A binder at this site on a phosphoesterase from Bacillota had to deal with two kinds of chemistry at once. Nonpolar side chains on the target's helices offered surface to bury, but they lay among acidic groups that are costly to strip of water unless given a polar partner. The binder was a nanobody, numbered here sequentially along its chain, as is the target. All structures and effects on binding were computed, and none was tested by experiment.

Target sequence: MKILVVSDTHRYQGNFYELLETLDDIDYVIHCGDVEGCEDEMESVCNVPFVAVAGNNDWCSFLPRERVLELCGHRIFVTHGHMYNVSSGLWRIIDEAKDRECDIALFGHTHRPTYSTDGKLQIMNPGSISLPRQSSGKPTYGILELKEDGNAVCELHEME

Starting nanobody: QVQLQESGGGLVQAGGSLRLSCAASERTSRLMVMGWFRQGPGKEREFAAAILLWNGRTYYADSVKGRFTISRDNDKNTVYLQMNSLKPDDTAVYYCAAATKLGRRRRYDASQYDYWGQGTQVTVSS

In this first baseline, the binder's Met32, Trp54 and Leu102 lay against the target's Tyr17, with Leu102 also reaching Leu20 and Val45. Binder arginines 30, 57, 105 and 107 paired with the target's Glu41, Glu18, Asp24 and Glu21, respectively.

## Mutant 1: N55S and Y59L

These CDR2 substitutions were predicted to strengthen binding and were carried forward. Ser55, like the asparagine before it, only grazed the target's Glu18, and position 59 made no lasting contact either way. The binder's Trp54 gained a hydrogen bond to Glu18, while its Gly103 lost a backbone bond to the target's Leu20. Any benefit was probably indirect.

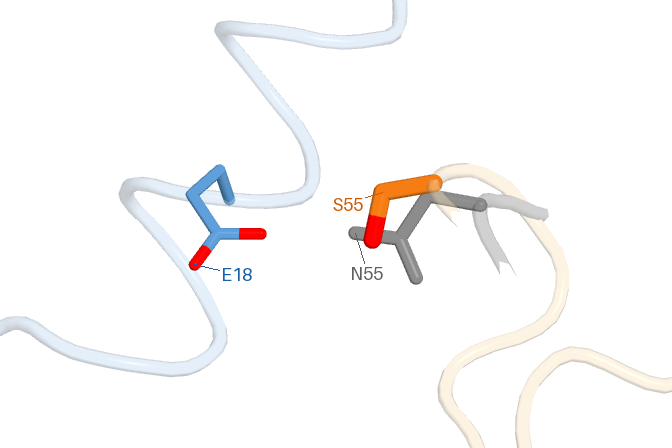
N55S beside the target's Glu18, with the old side chain gray, the new one orange and target residues blue. Only one of the repeated predictions is pictured each time, with dashes for its possible hydrogen bonds; the text goes by what most predictions agree on, which may be fewer bonds.

## Mutant 2: W54F and S55D

This pair was expected to reduce affinity sharply, and no reliable complex emerged. Trp54 had covered the target's Gly14, Tyr17, Glu18 and Glu21. Phenylalanine is smaller and lacks the indole's hydrogen-bond donor, while Asp55 would bring negative charge near Glu18. Either could have been responsible.

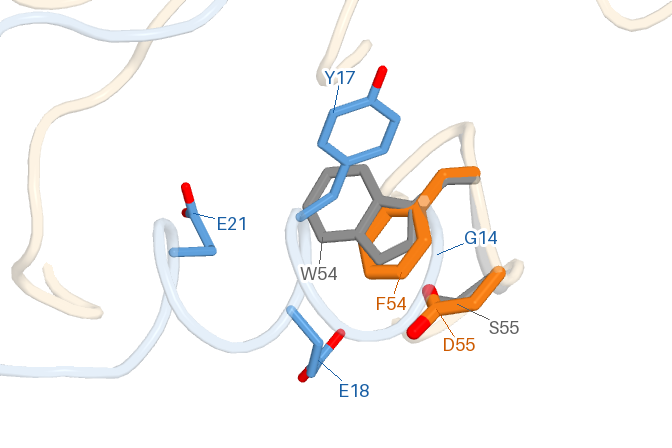
W54F and S55D laid onto the earlier pose, with the target's Gly14, Tyr17, Glu18 and Glu21.

## Mutant 3: K101M and R107N

Together, these CDR3 substitutions were predicted to weaken binding. Lys101 had hydrogen-bonded to the backbone of the target's Ser44 and rested on Val45 and Asn47; methionine kept only the Asn47 contact. Asn107 replaced the salt bridge to the target's Glu21 with a hydrogen bond. Removing two positive charges plausibly suited this acidic surface poorly.

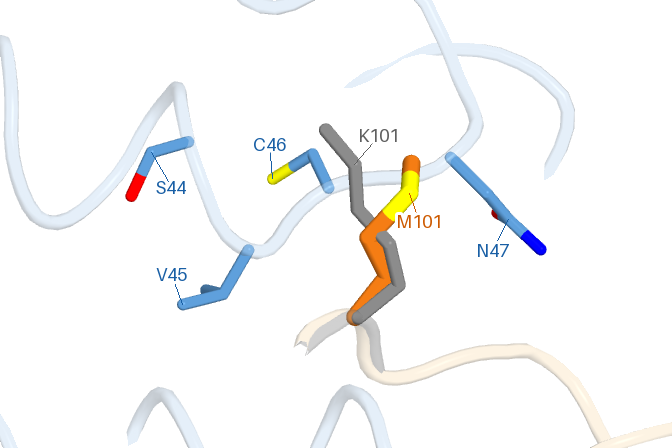
K101M with the target's Ser44, Val45, Cys46 and Asn47.

## Mutant 4: W54Y and R107H

The combination was predicted to be severely damaging, leaving the binding mode uncertain. Tyrosine remains aromatic but may not reproduce the indole's fit from the target's Gly14 to Glu21. Histidine, shorter than arginine and mostly neutral, would be a poor replacement in the salt bridge to Glu21.

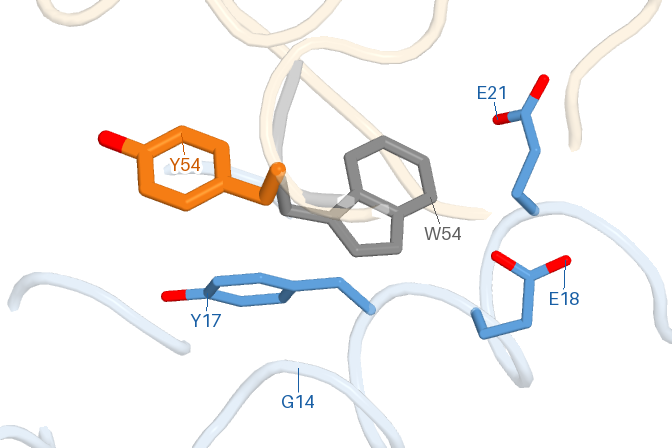
W54Y superimposed on the earlier pose, with the target's Gly14, Tyr17, Glu18 and Glu21.

## Mutant 5: R57K and L102G

A large reduction in affinity was expected for this mutant. Gly102 preserved the backbone hydrogen bond to the target's Val45 but gave up leucine's packing against Tyr17, Leu20 and Val45. Lys57, although still positive, lost the salt bridge to the target's Glu18. Other binder residues gained contacts with Glu21 as Arg107 released it, suggesting a shift that failed to compensate.

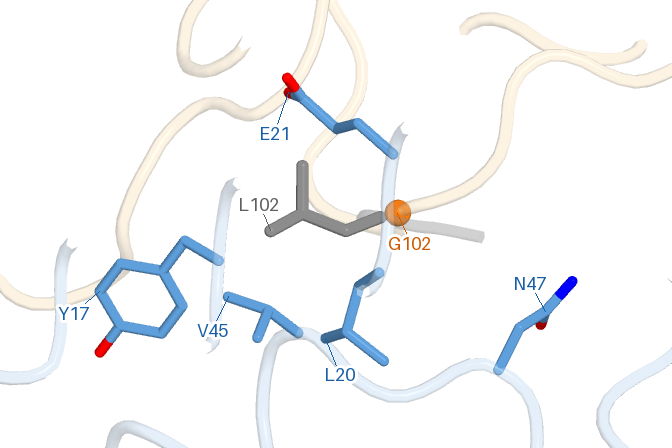
L102G with the target's Tyr17, Leu20, Glu21, Val45 and Asn47.

## Mutant 6: L102W and G103H

These substitutions were predicted to weaken binding greatly, and the nanobody could not be placed with confidence. Leu102 had occupied the target's nonpolar patch, with Gly103 skimming the target's Leu20, Glu21 and Asn47. Two added rings may have crowded this close approach.

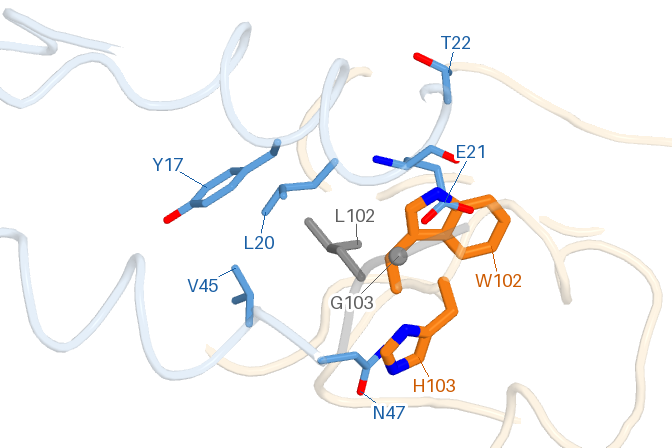
L102W and G103H laid onto the earlier pose, with the target's Tyr17, Leu20, Glu21, Val45 and Asn47.

## Mutant 7: L52M and G103L

Affinity was expected to fall steeply, with no dependable binding geometry. Both original residues had touched the target only lightly, around Glu21, so lost contacts explained little. Position 103 may have needed glycine's small size or backbone freedom, though Met52 could also have contributed.

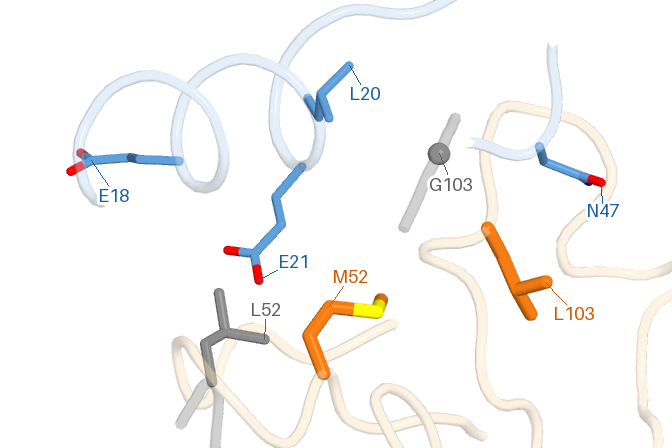
G103L and L52M near the target's Glu18, Leu20, Glu21 and Asn47.

## Mutant 8: R30H and R107N

This mutant was predicted to be highly damaging and yielded no convincing complex. It removed the arginines paired with the target's Glu41 and Glu21. Asn107 had been compatible with a defined complex in mutant 3, which cast suspicion on His30 in CDR1, or on losing both salt bridges together.

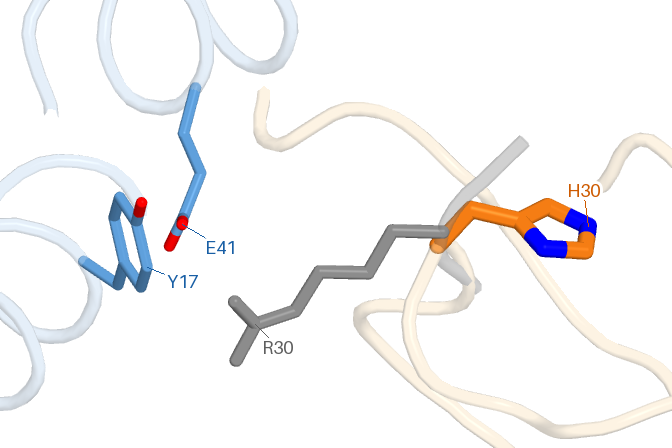
R30H with the target's Tyr17 and Glu41.

## Mutant 9: M32N and R57K

Binding was predicted to weaken drastically, and the interface became ill-defined. Met32 had bridged the target's Tyr17 and Val45, a nonpolar setting poorly suited to a short amide. Lys57 also put the Glu18 salt bridge at risk, so the two effects could not be separated.

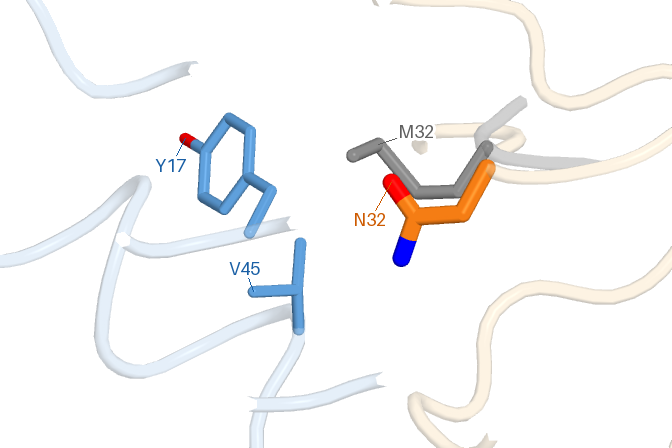
M32N overlaid on the earlier pose, with the target's Tyr17 and Val45.

## Mutant 10: A99R and A110P

These CDR3 substitutions were expected to enhance affinity and entered the baseline. Neither alanine had made a steady target contact. Arg99 now formed a salt bridge to the target's Glu21, which also gained packing from the binder's Leu52 and a backbone hydrogen bond from Arg107, although Trp54 lost its bond to Glu18. The new charge pair was the likeliest explanation, but Pro110 might have stiffened the loop without touching the target.

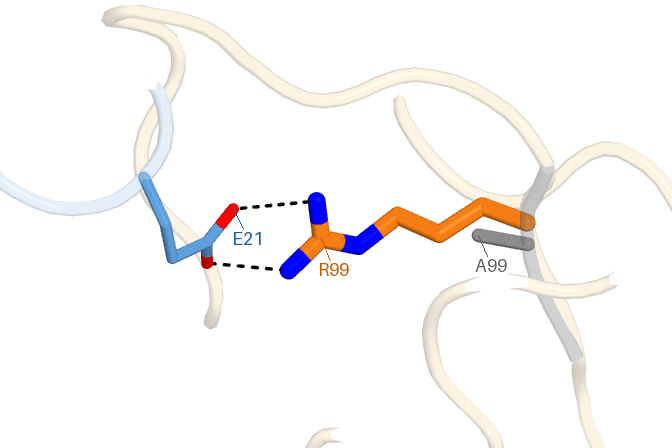
A99R with the target's Glu21.

## Mutant 11: L52G and R107Y

The pair was predicted to weaken binding substantially. Leu52 had leaned on the target's Glu21, and Arg107 had engaged both its carboxylate and its backbone; their replacements hardly reached it. Binder residues 53 to 55 formed backbone bonds to Glu21, but the salt bridges of Arg57 and Arg99 disappeared, suggesting a wider rearrangement.

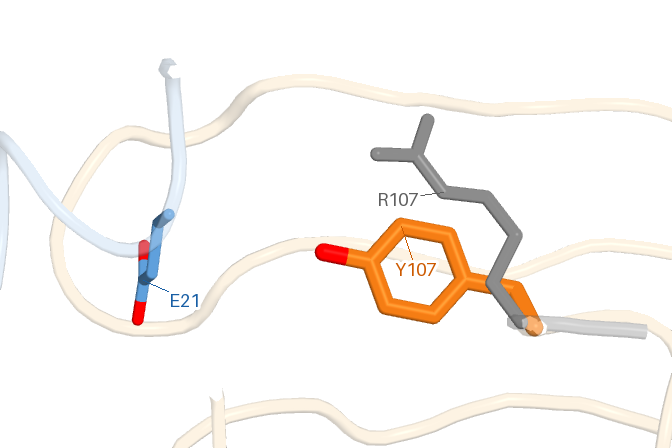
R107Y near the target's Glu21, with the old binder laid onto the new pose.

## Mutant 12: R105A and Q112K

These substitutions were predicted to be advantageous and joined the baseline. Arg105 had already lost its original pairing with the target's Asp24, and neither position made a persistent contact before or after. Net charge was unchanged, and the contacts did not explain the gain.

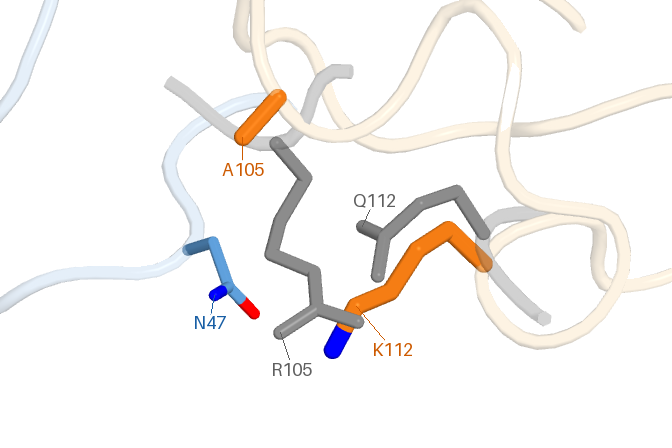
R105A and Q112K with the target's Asn47.

## Mutant 13: L59F and L102R

This combination was expected to reduce affinity greatly and gave no trustworthy pose. Leu59 had merely brushed the target's Glu21, whereas Leu102 sat among Tyr17, Leu20 and Val45. Placing a charge in that nonpolar patch was the more likely problem, despite the acids nearby.

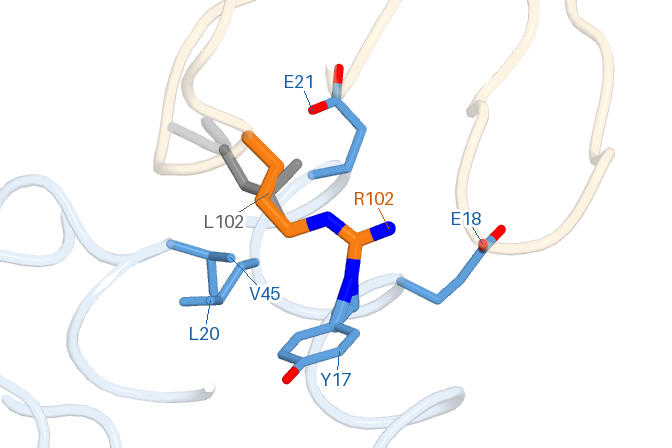
L102R with the target's Tyr17, Glu18, Leu20, Glu21 and Val45.

## Mutant 14: R99A and R107L

Replacing both arginines was predicted to weaken binding. Their salt bridges to the target's Glu21 vanished, as did contacts from the binder's Leu52 and Arg104 to Glu21 and, for Arg104, Thr22. The binder's Lys112 paired with Glu21 instead, perhaps cushioning the loss.

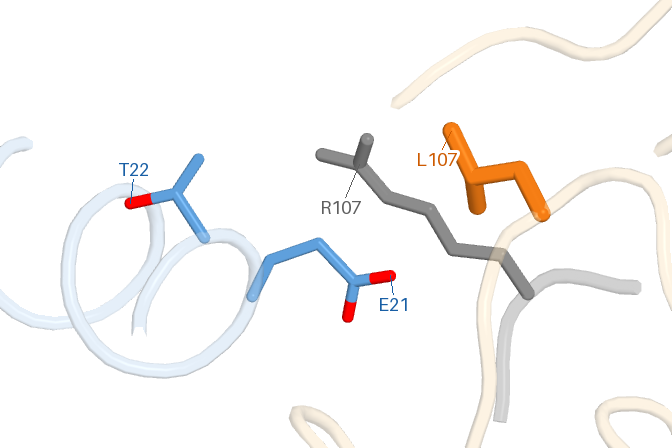
R107L with the target's Glu21 and Thr22.

## Mutant 15: R99G and T100V

A major loss of affinity was expected here. Gly99 gave up the salt bridge to the target's Glu21, while Val100, like threonine, only skirted Ser44 and Val45. The binder's Trp54 lost a hydrogen bond to the target's Gly14, and Arg104 left Glu21 and Thr22. Since the predicted damage exceeded that of removing both arginines, altered loop conformation may have contributed.

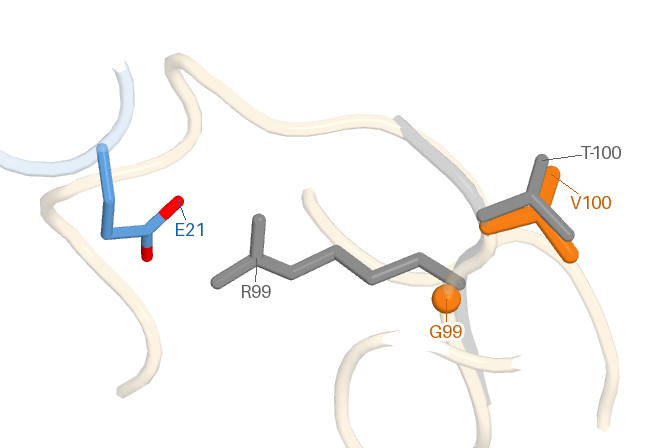
T100V and R99G with the target's Glu21.

## The resulting interface

Mutant 12 was the best design, carrying N55S, Y59L, A99R, R105A, A110P and Q112K. It was predicted to bind much more strongly than the starting nanobody, through a confidently modeled interface.

Final nanobody: QVQLQESGGGLVQAGGSLRLSCAASERTSRLMVMGWFRQGPGKEREFAAAILLWSGRTLYADSVKGRFTISRDNDKNTVYLQMNSLKPDDTAVYYCAARTKLGRARRYDPSKYDYWGQGTQVTVSS

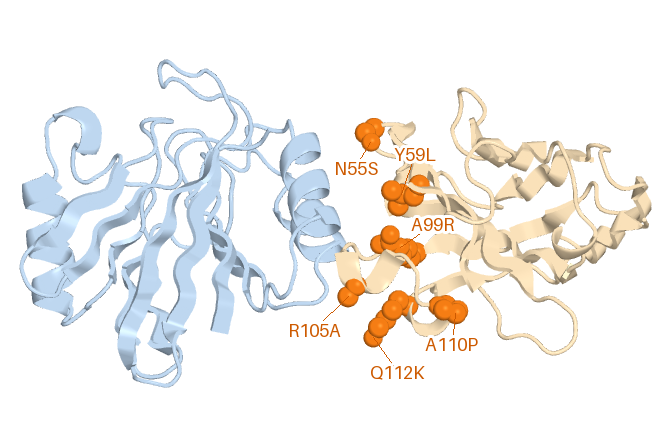
The final complex, with the target pale blue, the binder pale orange and side chains that differ from the start as orange spheres.

Because substitutions came in pairs, individual preferences remained inferences. The predictions favored a well-fitted nonpolar core: binder Leu102 against the target's Tyr17, Leu20 and Val45, Met32 across Tyr17 and Val45, and Trp54 along the helix from Gly14 to Glu21.

Around that core, they favored long, positive side chains. The binder's Arg99 and Arg107 converged on the target's Glu21, supported by packing from Leu52, while Arg57 paired with Glu18 and Arg104 with Asp24. Binder Lys101 hydrogen-bonded to the backbone of the target's Ser44 and Cys46. Arg30 also seemed worth keeping, although its Glu41 salt bridge was not among the final contacts.

The changes to avoid, by these predictions, were shrinking, enlarging or charging the binder's Leu102, adding bulk at Gly103, exchanging Trp54 for a smaller ring, making position 32 polar, and replacing the arginines that met the target's glutamates, even with lysine at position 57.